Mutating a minibinder against a GNAT family acetyltransferase

The target was a GNAT family N-acetyltransferase from Bacillaceae.

Target sequence: MQYLWKTERLAFREMDMEDVSRLQMIFDDPVAMKYYPNRKNKEETVRWIVWNKNNYRIFGVGLWIVECKYSGLFLGQCGLVPQKVDGKVEMEVGYLFVRDHWGKGYATEAAQACVDYGLHTLRIGQLISLIDPANEPSIKVAKRIGMQKQKMVEKWEKQLIVYAIEKESDVHTDG

Starting minibinder: MERKRPFGFFLFFLKNYDKFSKEEREVFEAYFDERSLFRGGHGNFGSLDMLAEELLGMLDRLRKKRKKEQ

All the structures and effects on binding described here were computed, and none was measured in an experiment.

We began with D49Y in the binder's third helix, which ranked worse than the starting design. The aspartate had hydrogen-bonded to target N54, whereas tyrosine only grazed it. A backbone hydrogen bond between binder F9 and target I58 also disappeared, so we kept the original.

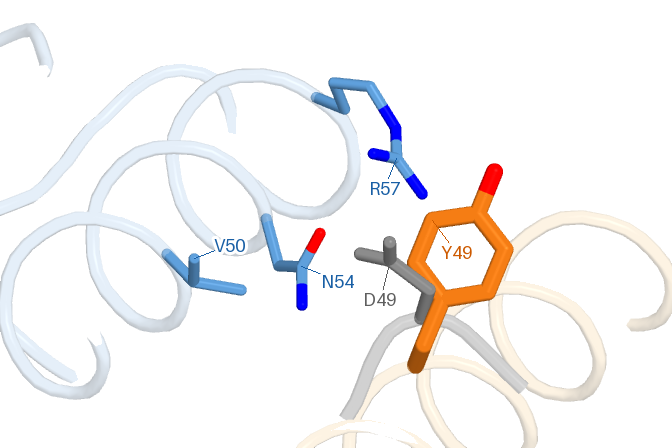
D49Y near target V50, N54 and R57, with the old side chain gray, the new one orange and target residues blue. Throughout, dashed lines are the polar contacts of just the one model drawn; the text follows the consensus of the predictions, so the two can differ.

With L14W, Y17L, A52L and E53F together, predicted affinity was lower. The original residues had touched target V89, I124 and N54 and formed a salt bridge with R57. The variant could not be placed reliably on the target, leaving no contacts to interpret.

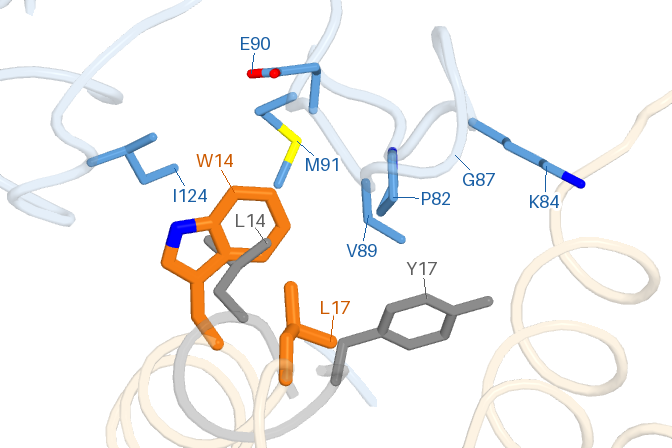
L14W and Y17L near target K84, V89, M91 and I124.

The modelled interface deteriorated with F38I, F45R, L55M and L59A. In the binder's loop, residue 38 moved from target W48 to R47 and W51, while arginine lost the hold F45 had on V46, R47 and V50. M55 kept only target F59, and A59 made no lasting contact. Lost nonpolar packing was a plausible cause, though no mutation was isolated.

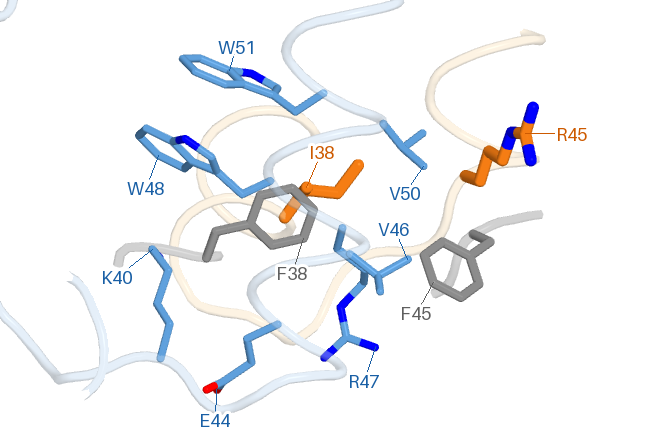
F38I and F45R near target V46, R47, W48, V50 and W51.

L14W alone, in the first helix, ranked worse. Tryptophan stayed against target V89 but exchanged I124 for M91. Binder F7 lost target L122 and F9 lost its backbone bond to I58, suggesting that the bulky ring disturbed the helix's seating.

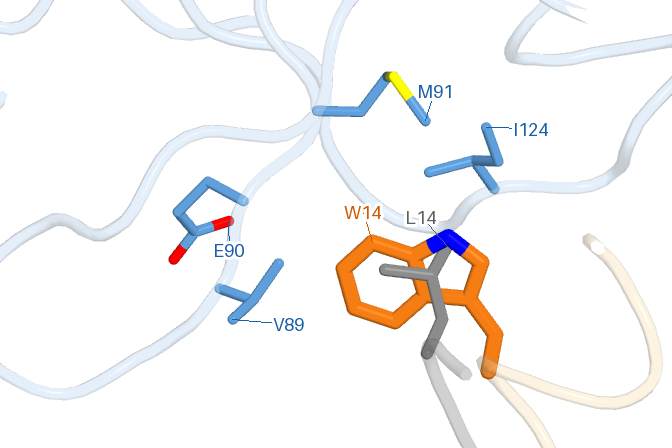
L14W among target V89, E90, M91 and I124.

Next came P6K, L14K, Y31F and H42G, and predicted affinity was higher. Where proline had brushed target G60, K6 lay along R57, F59 and G60. K14 gave up target I124 but gained a salt bridge with E90 and a hydrogen bond to the V89 backbone. F31 shed tyrosine's hydroxyl bonds, bonding to target W51 through its backbone instead, and G42 hardly reached the target. Binder F7 also gained a backbone bond to target F59. The credit could not be divided, and all four mutations entered the current lead.

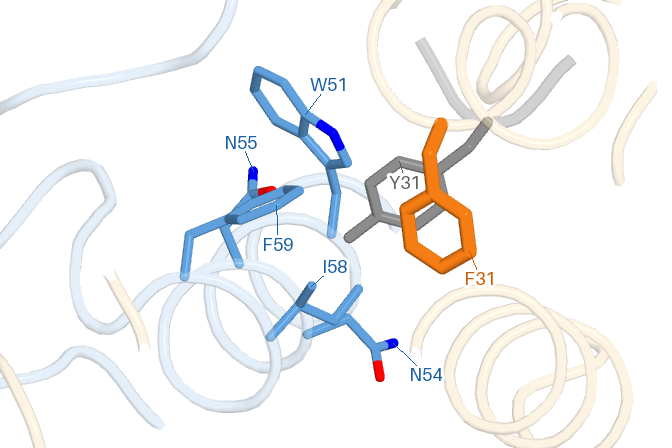
Y31F near target W51, N54, N55, I58 and F59.

F9N improved the modelled interface and was carried forward. In the current lead, phenylalanine had only skimmed target I58 and F59. Asparagine hydrogen-bonded to the I58 backbone and rested against F59, probably making better use of the site than a loosely engaged ring.

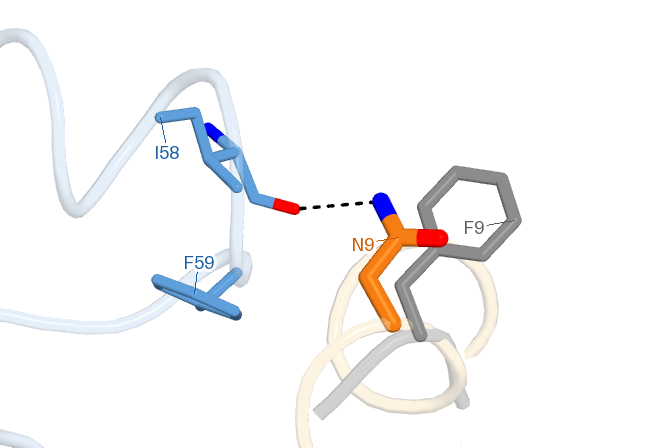
F9N beside target I58 and F59.

The combination F7N, N9G, F10I and S36R ranked worse, and the binder shifted. N7 lost phenylalanine's backbone bond and its nonpolar neighbours, target V61, M91, L122 and I124. G9 lost the bond to target I58, and R36 left W156. I10 took over the backbone bond to target F59, apparently without making up for these losses.

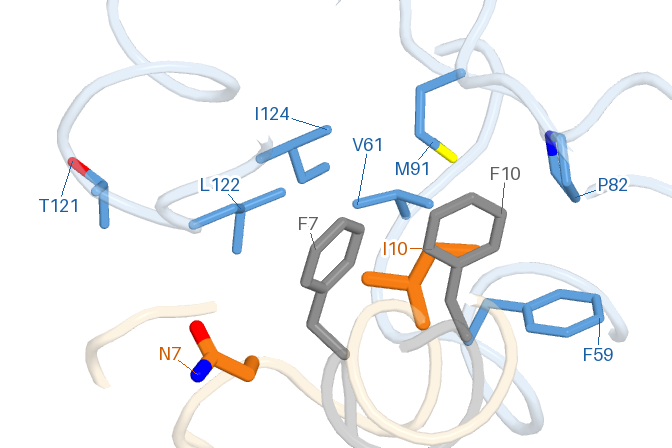
F10I and F7N near target F59, V61, M91, L122 and I124.

F38Y left predicted affinity about the same and was not kept. By now, binder F38 sat among target Y36, L130, W156, K158 and L160. Tyrosine retained most of these and hydrogen-bonded to the backbone at L130 and D132. Those bonds may merely have repaid the cost of taking a hydroxyl out of water.

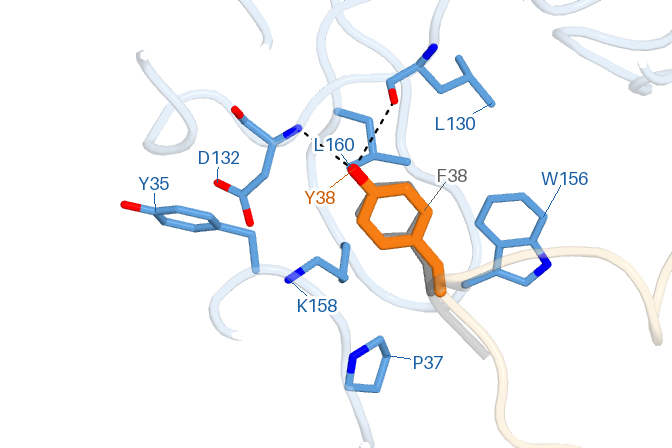
F38Y among target L130, D132, W156, K158 and L160.

R3Y, D33T, R35I and L55M together ranked about level with the current lead, which stayed. Residue 3 traded target L4 and G60 for L122, and T33 lost the salt bridge to K155. I35 added target R47 and W48 to its W51 contact, and M55 added F59. Gains and losses may have cancelled.

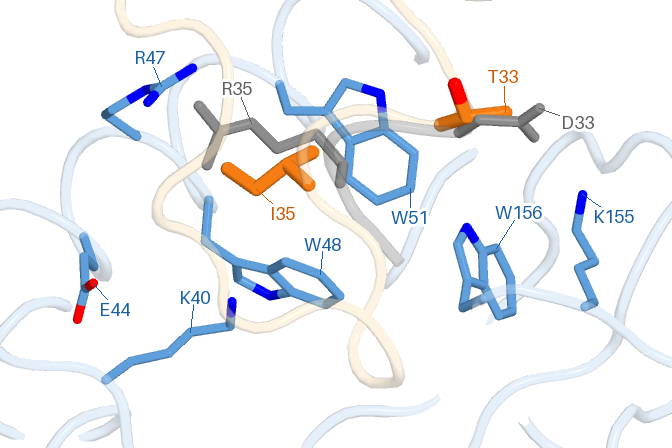
R35I and D33T near target R47, W48, W51, K155 and W156.

With F38I alone, the modelled interface was no better or worse overall. Isoleucine abandoned the ring's site for target K40, while binder D33 and R35 picked up W156. The loop seemed able to settle in more than one way, and F38 was retained.

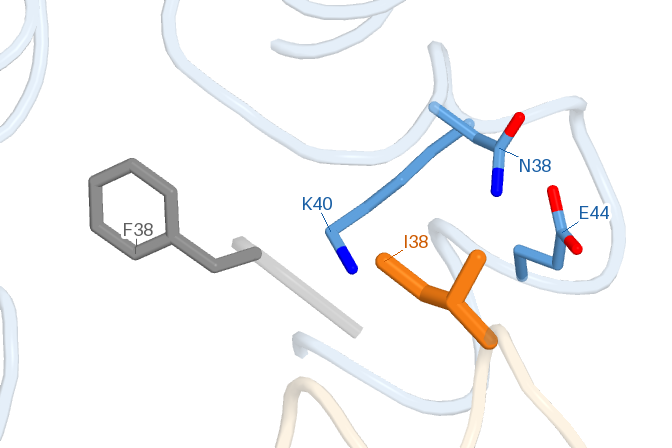
F38I near target N38, K40 and E44, with the old binder laid onto the new pose.

F10V lowered predicted affinity. Phenylalanine had spanned target F59, P82, V89, E90, M91 and I124, while valine reached only F59, M91 and I124. The binder shifted, as it had in the variant containing F10I, suggesting that a large ring here held the first helix in place.

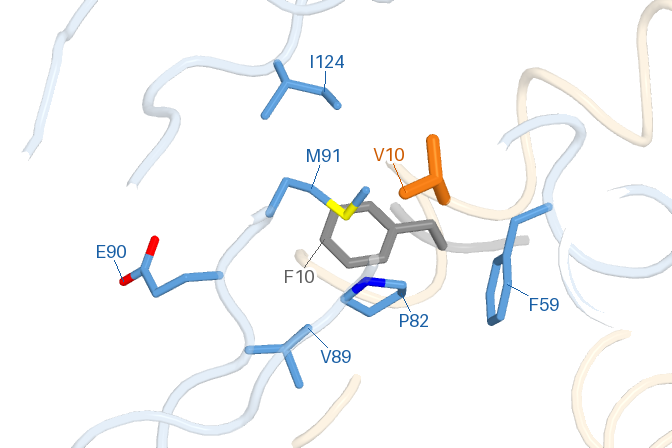
F10V among target F59, P82, V89, M91 and I124.

The variant with F28I, F32Y, R39F and L48G ranked worse. I28 lost target V89, Y32 kept P82 but lost W51 and F59, and F39 settled against P37. Glycine removed the side chain that had covered target R47, V50 and W51. Together, these changes probably stripped away too much nonpolar contact.

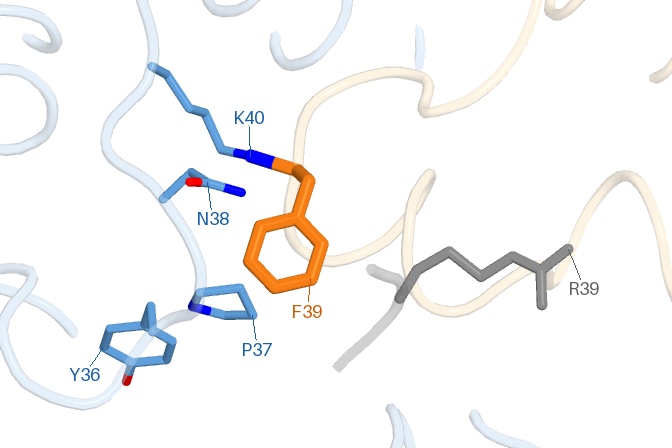
R39F near target Y36, P37 and N38, with the old binder laid onto the new pose.

L48F made little difference to predicted affinity, so leucine stayed. The ring lost target V50 but kept R47 and W51, suggesting that either sizeable hydrophobic residue could cover this part of the target helix.

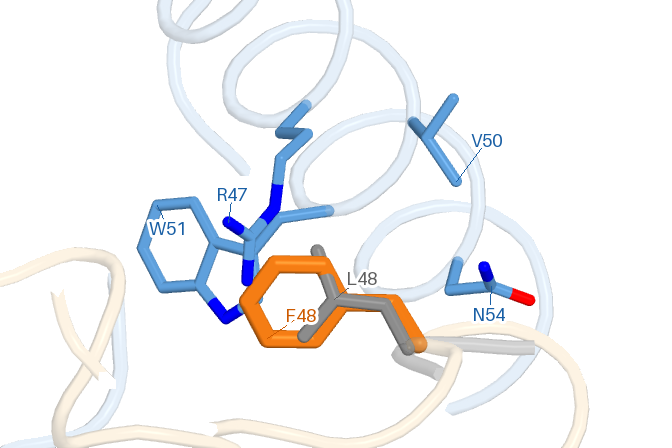
L48F beside target R47, V50 and W51.

R35Q, in the second helix, ranked better and joined the current lead. Both side chains lay against target W51, and the only new contact was between binder K4 and target L122. Removing a positive charge near target K40 and R47 may have helped, but the contacts did not explain the gain.

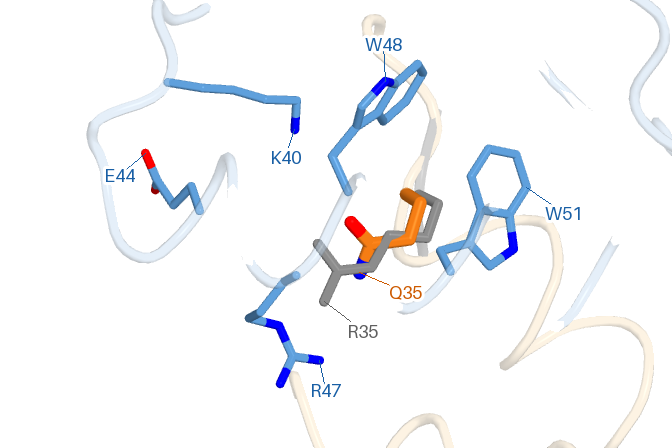
R35Q near target K40, R47, W48 and W51.

With Y17G, the modelled interface deteriorated. Tyrosine had hydrogen-bonded to target K84 and leaned against K84 and V89. Glycine kept neither contact, and binder F13 lost V89 too. Glycine's flexibility may also have loosened the first helix.

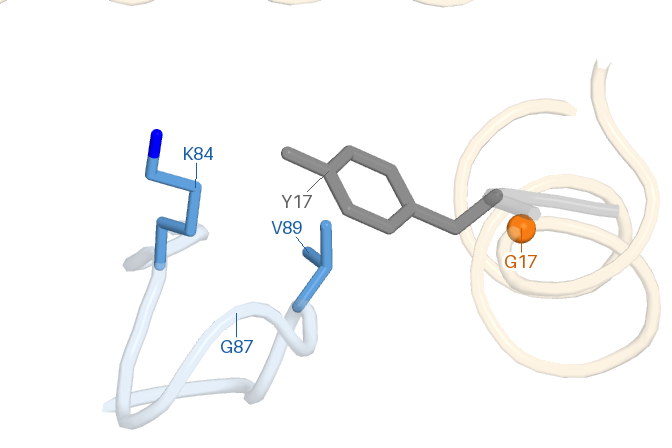
Y17G near target K84, G87 and V89.

Predicted affinity was far lower with F7M, Y17K, F32Y and F38Y. M7 lost the backbone bond and hydrophobic contacts of F7, and K17 left target K84 and V89, only brushing G87. Y32 added target V89, while Y38 repeated the bonds that had been neutral earlier. Positions 7 and 17 were the likelier causes, though this variant could not separate them.

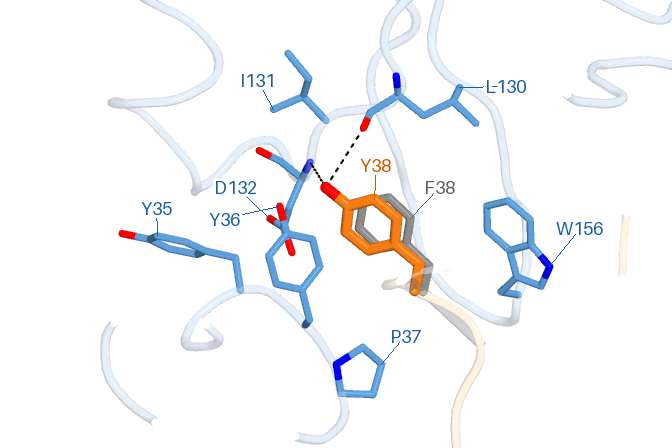
F38Y near target Y36, L130, D132 and W156.

A52Y ranked far worse. Alanine had sat against target N54, and tyrosine added hydrogen bonds to W51 and contact with I58. However, binder F31 lost target N54 and L48 lost W51. The large ring probably crowded its neighbours out of better arrangements.

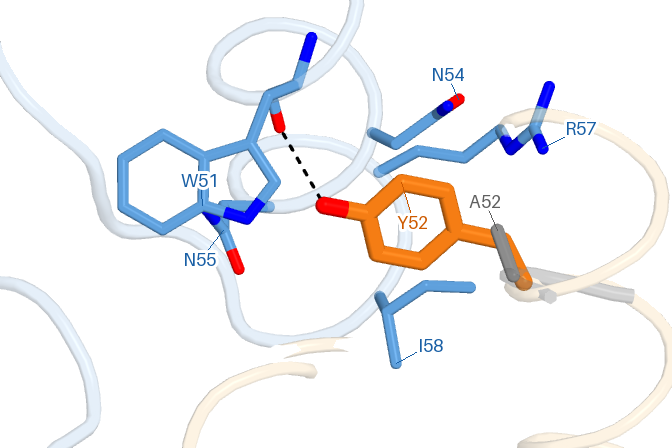
A52Y among target W51, N54 and I58.

The best design overall carried P6K, F9N, L14K, Y31F, R35Q and H42G. It ranked far better than the start and had a confidently predicted interface.

Final sequence: MERKRKFGNFLFFKKNYDKFSKEEREVFEAFFDEQSLFRGGGGNFGSLDMLAEELLGMLDRLRKKRKKEQ

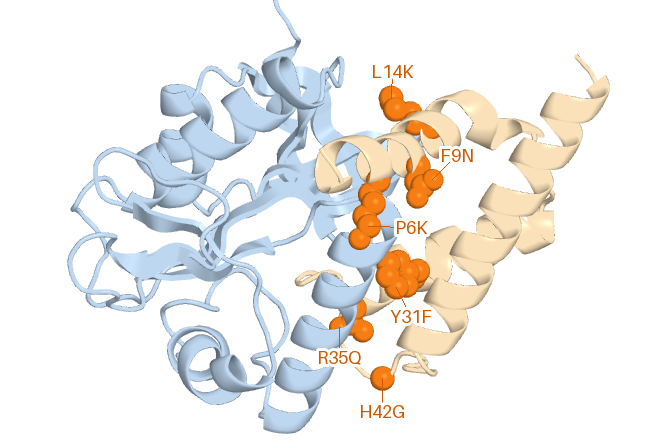
The final complex, with the target pale blue, the binder pale orange and side chains that differ from the start as orange spheres.

So what did this target want? The predictions favored aromatic rings on the binder's first helix: F10 across target F59, P82, V89 and M91, and probably F7 against V61, L122 and I124, although F7 was only changed in combinations. Around them, they favored side chains able to hydrogen-bond: N9 to the target's I58 backbone, Y17 to K84 and, as part of a group, K14 beside E90.

Along the target's W51 helix, the predictions favored neutral glutamine over arginine at binder position 35, leucine or phenylalanine at 48, aspartate at 49 and a small residue at 52. Loop position 38 tolerated several side chains. The changes to avoid were shrinking binder positions 10 or 17 and putting large rings at 14, 49 or 52, since extra contacts did not guarantee higher predicted affinity.